Student: The target is the sulfur relay protein DsrC from a Gammaproteobacteria bacterium: MIMLNINVSTTTTAHRCYQLLDAEGFLIDPYDWSPAFTEARAAERQLELTEKHWQLISLIRHKYLILGAIPPMRSVCKAIGFEKHELKEQFGSCLDIWRLAGLPYPGEEAKTYMS

The starting nanobody is: QVQLQESGGGLVQAGGSLRLSCAASGGTYSLQYMGWFRQAPGKEREFVAASFWVDDDTYYADSVRGRFTISRDNAKNTVYLEMNSLKPEDTAVYYCAANSANTRVLSSPSEYNFWGQGTQVTVSS

The predicted pose of the binder on its target:
Amino acid sequence: MIMLNINVSTTTTAHRCYQLLDAEGFLIDPYDWSPAFTEARAAERQLELTEKHWQLISLIRHKYLILGAIPPMRSVCKAIGFEKHELKEQFGSCLDIWRLAGLPYPGEEAKTYMS
Amino acid sequence: QVQLQESGGGLVQAGGSLRLSCAASGGTYSLQYMGWFRQAPGKEREFVAASFWVDDDTYYADSVRGRFTISRDNAKNTVYLEMNSLKPEDTAVYYCAANSANTRVLSSPSEYNFWGQGTQVTVSS
Repeated sequence: MIMLNINVSTTTTAHRCYQLLDAEGFLIDPYDWSPAFTEARAAERQLELTEKHWQLISLIRHKYLILGAIPPMRSVCKAIGFEKHELKEQFGSCLDIWRLAGLPYPGEEAKTYMS
Repeated sequence: QVQLQESGGGLVQAGGSLRLSCAASGGTYSLQYMGWFRQAPGKEREFVAASFWVDDDTYYADSVRGRFTISRDNAKNTVYLEMNSLKPEDTAVYYCAANSANTRVLSSPSEYNFWGQGTQVTVSS
């Protein structure tokens, strides 16, 4: 079982953070997201968040929430300036980037493609 | 904390042009949207335009589409509102706004957590 401990505000506890994620670690309601969510997820992986990371998170969330589409993740990462090896070293997969961005389960086809 | 400072307001004749600027400073790394709202006397604050911070996606109220242009200078952390073909109905205090959290509706003032002090635009006939 993967447990996510998020200190997002004084009202959020470890049990509430766990309840916000589905069984595969995706945020169930993307509007429960805040920058603190991403900071907590990054800290769990010992990932230092840079401006490039925040631009990536913002871009993915924008494309999904405002435009209503799952963006081509490789193209988005490349446009921000991430090299392929950086993505693998820092995240492992596009699916882990999706988790870090606080977005919901992307569906089976997208999950397979992002893996 | 993000701070926003507008400039460029003034008095202009109908049909004229004006450019507003909004410089952002402080923790701007997590900004998602910056934009402009306006408030005429006796009216509610209304959406004018917004720009996504990371790329070129822009959004306009129907009343200004084709006449106003929002743009960015990322090196200066500044957004601009270029206003052309101005009408007396465009007279208002123009506010710069920014958001660093969830945004459901780009045109809703309640979705923005940082605001400038406002700059007056007056369009005379």

Tutor: Every structure and binding change here comes from a computational model, with nothing measured.

Student: Numbering sequentially along each chain, the first round is Q32F in the binder's CDR1. What happens?

Tutor: Q32 only grazes the target's W33, S58 and R61. The swap is predicted to be beneficial, and this design becomes the current lead. F32 packs against the target's W33 and S58, so the broad ring probably fills space that glutamine leaves loose.

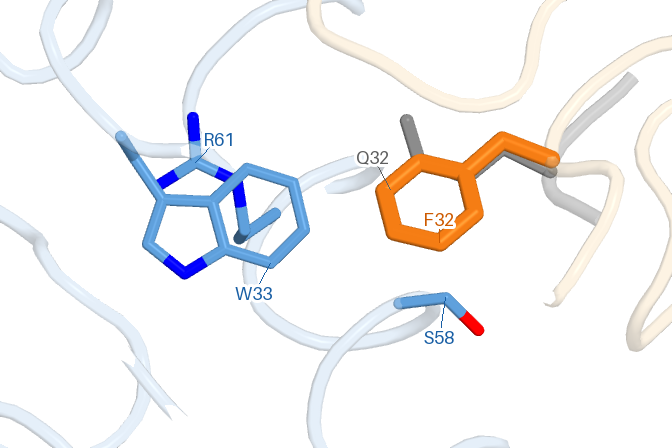
Q32F beside target W33, S58 and R61, with the old side chain gray, the new one orange and target residues blue. In every panel, a dashed line is a polar contact in that particular model; some don't hold up in repeat predictions, and the text doesn't count them.

Student: What about Y29R, also in CDR1?

Tutor: In the current lead, Y29 has no consistent partner. The variant underperforms in silico. R29 packs against target W54 and binder D55 gains a salt bridge to target K63, but binder V54 loses target L59. These mixed changes leave the cause unclear.

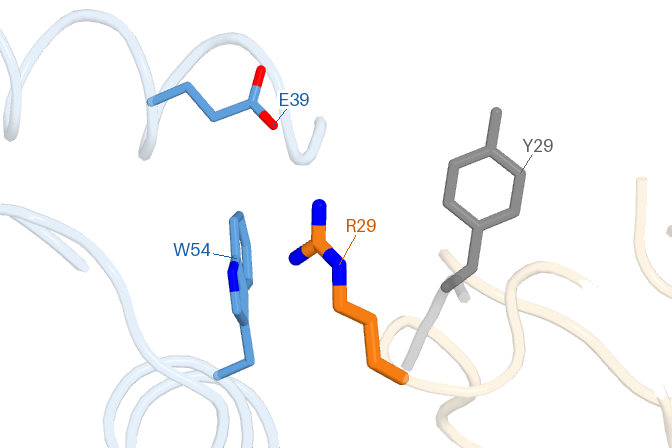
Y29R near target E39 and W54, with the old binder laid onto the new pose.

Student: Does D55E in CDR2 change anything?

Tutor: D55 just brushes the target's L59 and K63. Glutamate ranks better and joins F32 in the current lead. E55 packs against L59 and forms a salt bridge with K63, probably because its extra methylene carries the same charge farther. Elsewhere, binder F32 gains packing with target R61 and binder N102 with target W33, while binder V54 loses target L59.

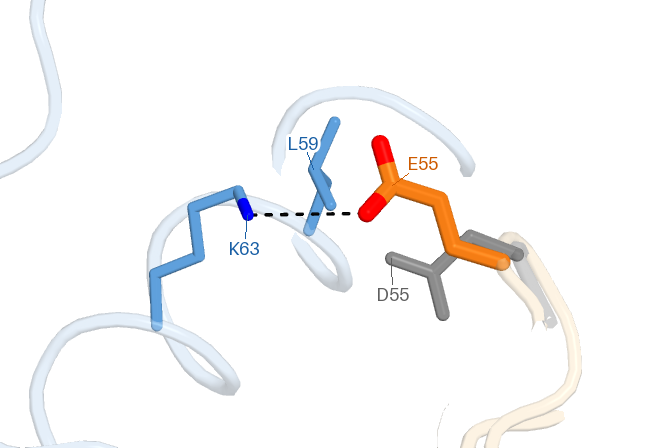
D55E with target L59 and K63.

Student: How does Y59V in CDR2 fare?

Tutor: The binder's Y59 rests against the target's H62. Replacing it is predicted to be deleterious. V59 finds no lasting contact, which suggests that valine cannot span the distance the aromatic ring covers.

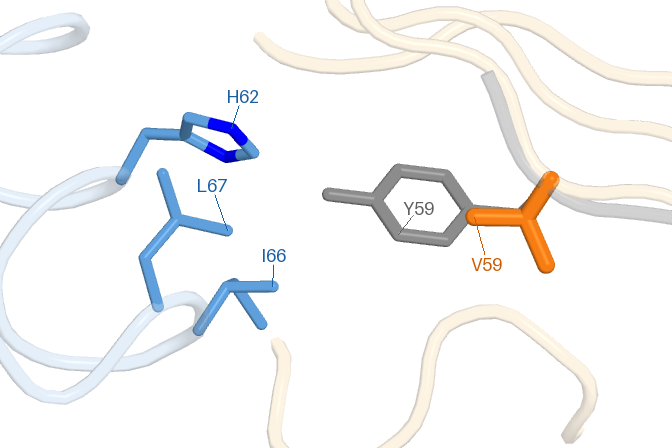
Y59V with target H62, I66 and L67.

Student: And E55V?

Tutor: Binder E55 lies against target L59 and pairs with K63. With valine, the design ranks worse. The L59 packing survives, but the salt bridge goes. Since the shorter aspartate also trails glutamate, this position seems to need both negative charge and reach.

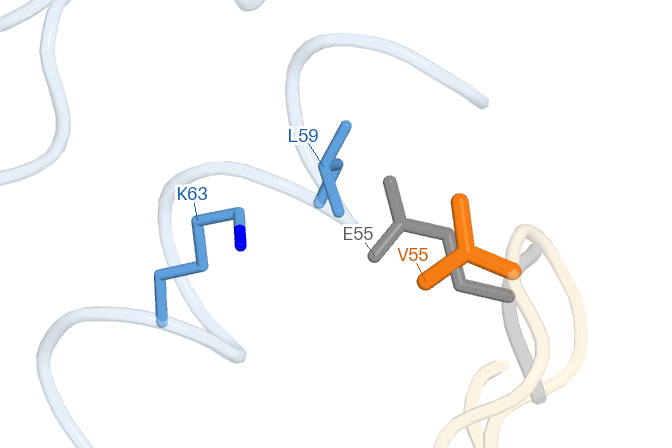
E55V with target L59 and K63.

Student: What does Y59I do?

Tutor: This again replaces the tyrosine that leans on target H62, and it underperforms in silico. Like valine, isoleucine makes no stable contact. A branched hydrophobic side chain appears to be a poor substitute for a long, flat ring beside the histidine.

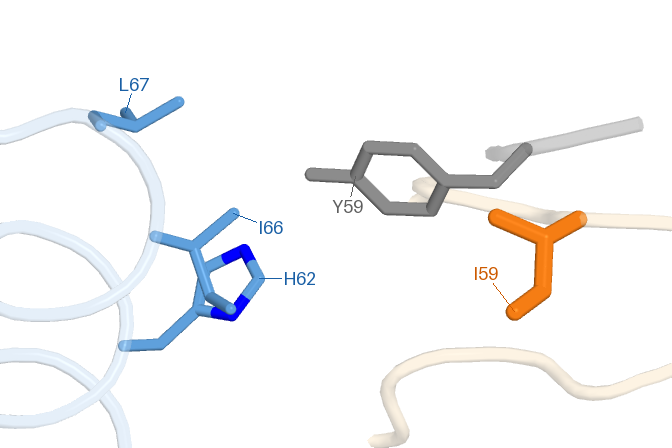
Y59I with target H62, I66 and L67.

Student: F32Y adds a hydroxyl to the CDR1 ring. How does that go?

Tutor: F32 packs against the target's W33, S58 and R61. Tyrosine ranks worse. It keeps S58 and R61, gives up W33, and packs against H62 while hydrogen bonding to its backbone. Binder Y33 gains target I66 and binder D57 gains H62, but binder Y59 loses H62. Accommodating the hydroxyl may rearrange the interface at a cost the new bond cannot repay.

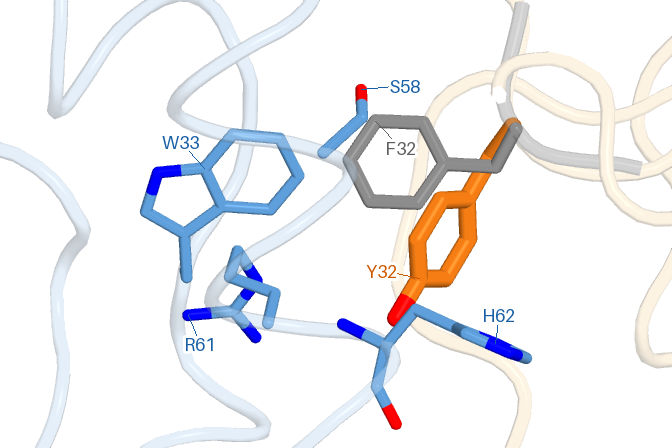
F32Y with target W33, S58, R61 and H62.

Student: What happens with N102L in CDR3?

Tutor: N102 packs against the target's Y31 and W33, and hydrogen bonds to their backbone and to R61. The swap is predicted to be strongly deleterious. L102 lies against the target's L65 and I66 instead. Leucine is close to asparagine in size, but its side chain cannot hydrogen bond, so the lost polar network is the likely cause.

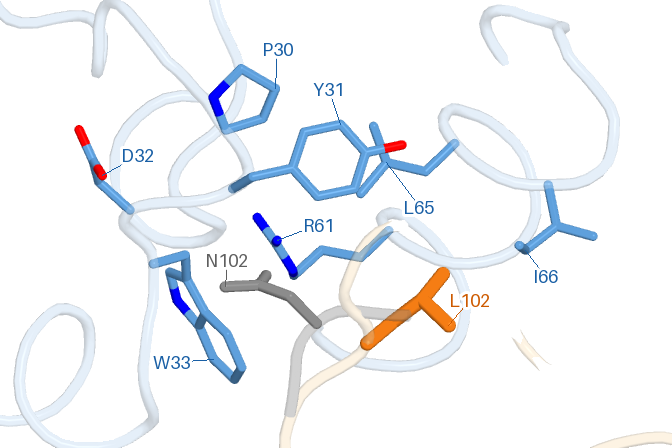
N102L with target P30, Y31, D32, W33, R61, L65 and I66.

Student: And L106F, farther along CDR3?

Tutor: L106 only skims the target's I66. The change is predicted to be neutral, so the current lead keeps leucine. F106 has no regular partner, and presumably neither side chain contributes much in this pose.

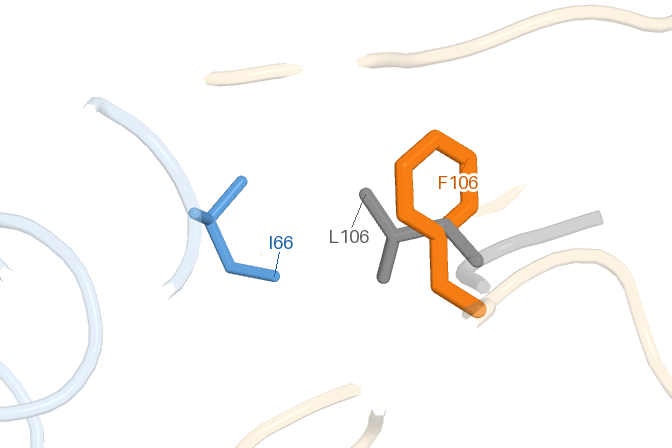
L106F with target I66.

Student: How does F32L compare?

Tutor: It removes the binder ring that sits against target W33, S58 and R61, and the design underperforms in silico. L32 retains only S58. Taken with glutamine and tyrosine, this suggests that the site prefers a broad, flat side chain without a polar tip.

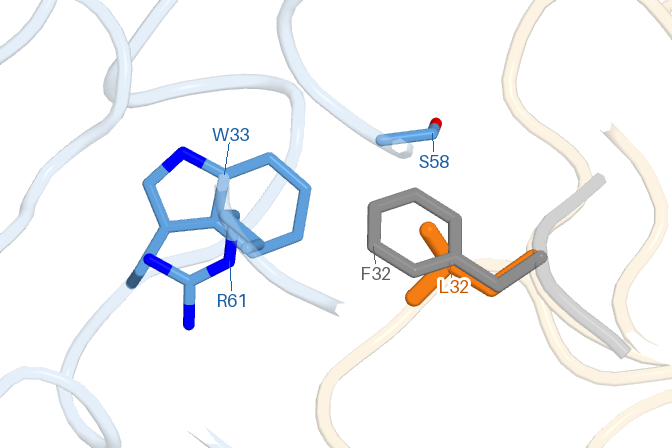
F32L with target W33, S58 and R61.

Student: What about N102Y?

Tutor: The asparagine again starts out hydrogen bonded to target R61 and the backbone of Y31 and W33. Tyrosine ranks far worse. It packs only against Y31, and binder F32 loses target W33 as well. Its hydroxyl can hydrogen bond in principle, but probably sits too far out to replace the compact amide.

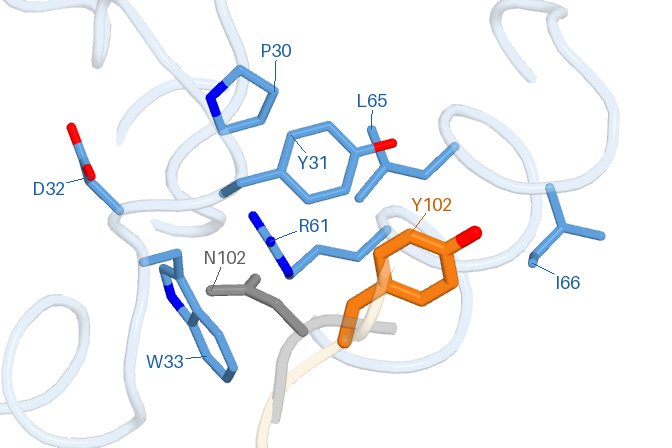
N102Y with target P30, Y31, D32, W33, R61, L65 and I66.

Student: Next door in CDR3, what does A101M do?

Tutor: A101 makes glancing contact with the target's W33. Methionine ranks about the same and is not kept. It merely brushes the target's W33 and P35, so the added length seems to find nothing to settle into.

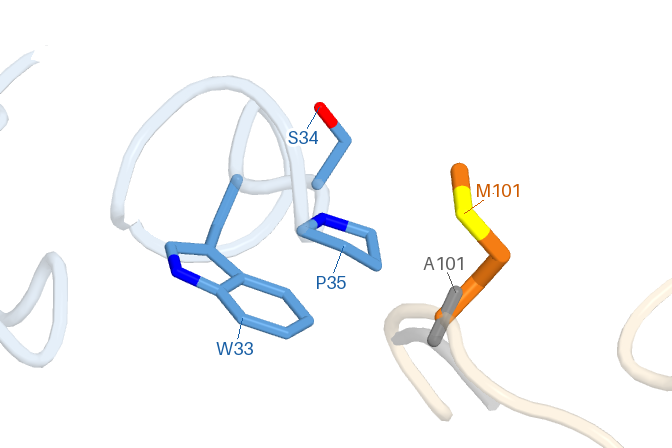
A101M with target W33, S34 and P35.

Student: And T103V in the same loop?

Tutor: T103 lightly touches the target's Y31 and I66. The prediction is neutral, and threonine stays. The similarly shaped valine touches the same residues just as lightly, implying that the hydroxyl matters little here.

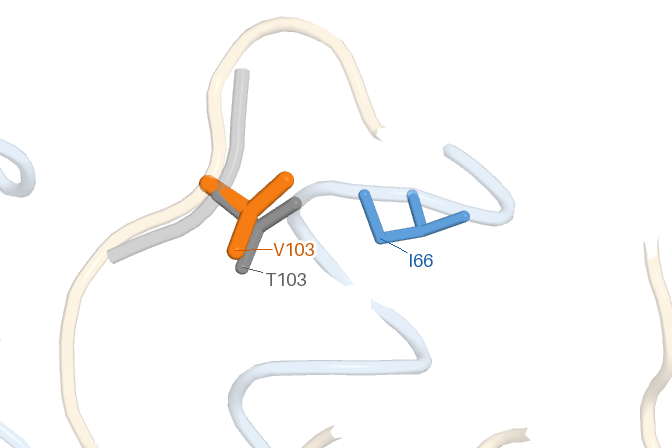
T103V with target I66.

Student: How does N102F turn out?

Tutor: It replaces the amide that bonds to target R61 and the backbone of Y31 and W33. The variant ranks worse, though by less than leucine or tyrosine. F102 packs against the target's Y31, R61, L65 and I66. That wider packing may partly offset the missing hydrogen bonds.

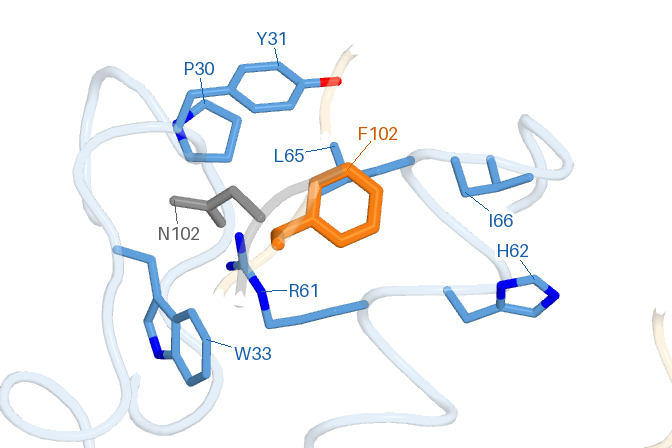
N102F with target P30, Y31, W33, R61, H62, L65 and I66.

Student: What happens with Y33S in the binder's CDR1?

Tutor: Y33 both packs against and hydrogen bonds to the target's H62. Serine underperforms by a wide margin in silico. No reliable pose emerges, so new contacts cannot be described. Serine has a hydroxyl too, but presumably lacks the reach and surface that the ring supplies.

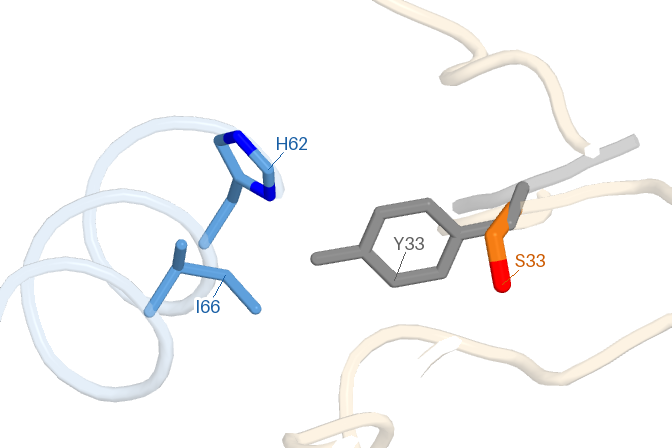
Y33S with target H62 and I66.

Student: And Y33I?

Tutor: This removes the same packing and hydrogen bond with target H62, and is predicted to be strongly deleterious. The pose is again too uncertain to read. Neither a small hydroxyl nor hydrophobic bulk suffices, so tyrosine's combination may be what counts, though these swaps do not separate the ring's role from the hydroxyl's.

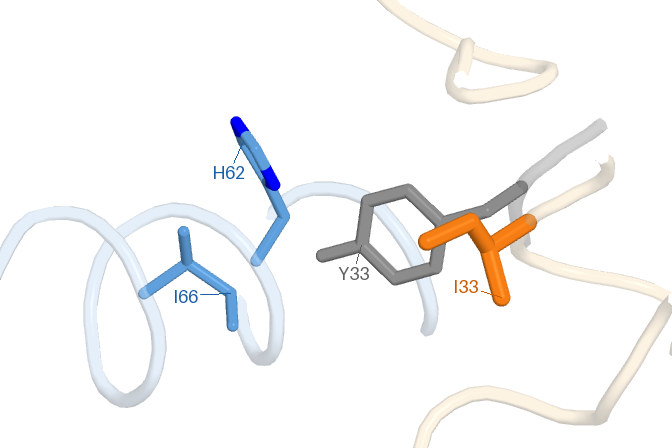
Y33I with target H62 and I66.

Student: What does A101K give?

Tutor: The binder's alanine sits at the fringe of target W33. Lysine ranks worse. It still only grazes W33, while binder Y59 gains packing with target I66, so the contacts do not explain the drop. Since methionine is tolerated, charge is a likelier cause than length.

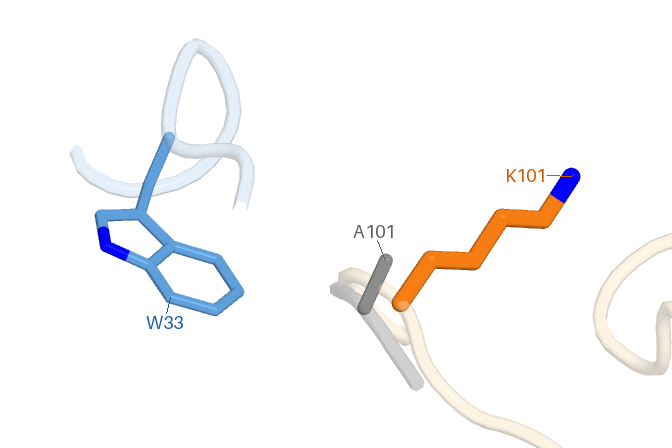
A101K with target W33.

Student: How about R104P in CDR3?

Tutor: R104 packs against the target's Y31. The swap is predicted to be deleterious. Proline keeps that contact, but binder N102 loses its hydrogen bonds to the backbone of target Y31 and W33, along with its W33 packing. Proline restricts the backbone and may bend the loop enough to misplace the asparagine.

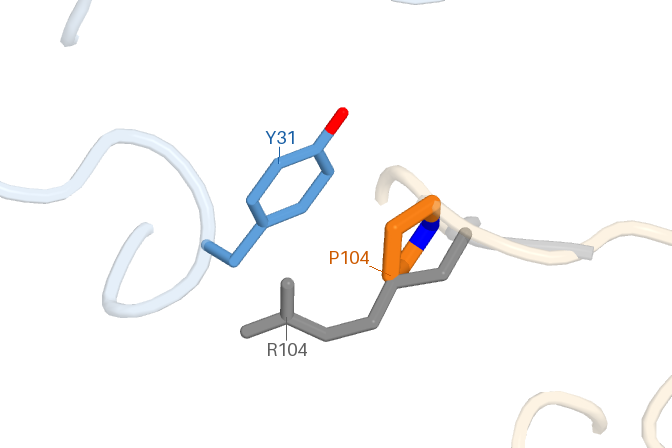
R104P with target Y31.

Student: And F52I in CDR2?

Tutor: F52 packs against the target's S58, L59 and H62. Isoleucine greatly outperforms it in silico and enters the current lead. I52 keeps only H62, but binder F32 now packs against target L59 and H62 in place of W33 and R61. Binder Y29 gains target P35, while binder D57 loses its hydrogen bond to H62. The smaller side chain probably lets F32 settle against the helix where F52 had been.

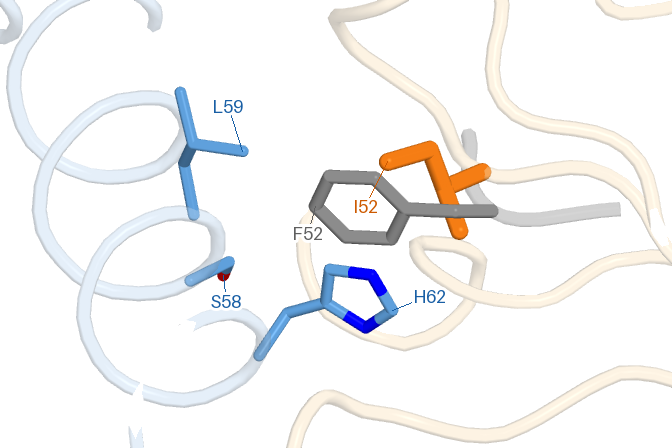
F52I with target S58, L59 and H62.

Student: Which design comes out best overall?

Tutor: The one combining Q32F, D55E and F52I. It ranks far better than the start and has a confidently predicted interface: QVQLQESGGGLVQAGGSLRLSCAASGGTYSLFYMGWFRQAPGKEREFVAASIWVEDDTYYADSVRGRFTISRDNAKNTVYLEMNSLKPEDTAVYYCAANSANTRVLSSPSEYNFWGQGTQVTVSS

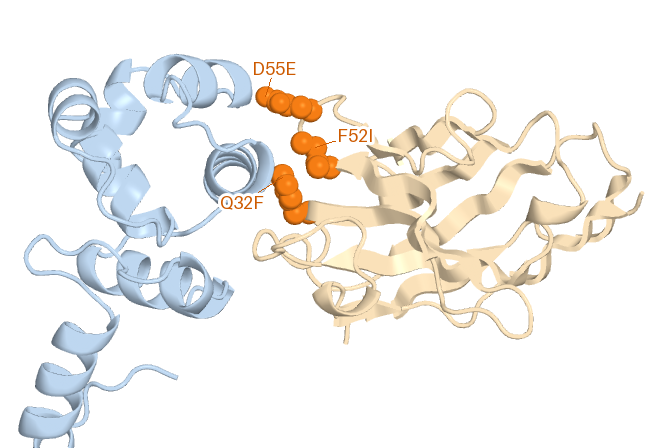
The final complex, with the target pale blue, the binder pale orange and side chains that differ from the start as orange spheres.

Student: So what does this target want from a binder?

Tutor: The predictions favor surrounding the target's H62 with well-fitted side chains. Binder Y33 and Y59 each pack against it and hydrogen bond to it in the final model, and Y33 is especially sensitive to replacement. They are joined by isoleucine at binder position 52 and phenylalanine at 32, whose ring also covers target S58 and L59. At binder position 55, glutamate offers the length to lie along target L59 and the charge to pair with K63.

In CDR3, the predictions favor asparagine at 102, hydrogen bonded to target R61 and the backbone of W33. Binder positions 101, 103 and 106 tolerate the nonpolar swaps tried, without predicted gain.

The swaps to avoid are those that shrink the binder's tyrosines at 33 and 59, strip the charge from 55, trade the ring at 32 for leucine or tyrosine, or replace the amide at 102 with leucine or an aromatic ring. Arginine at 29, lysine at 101 and proline at 104 are also disfavored. Across the interface, the predictions favor side chains that leave their neighbors well placed, even when they touch less of the target themselves.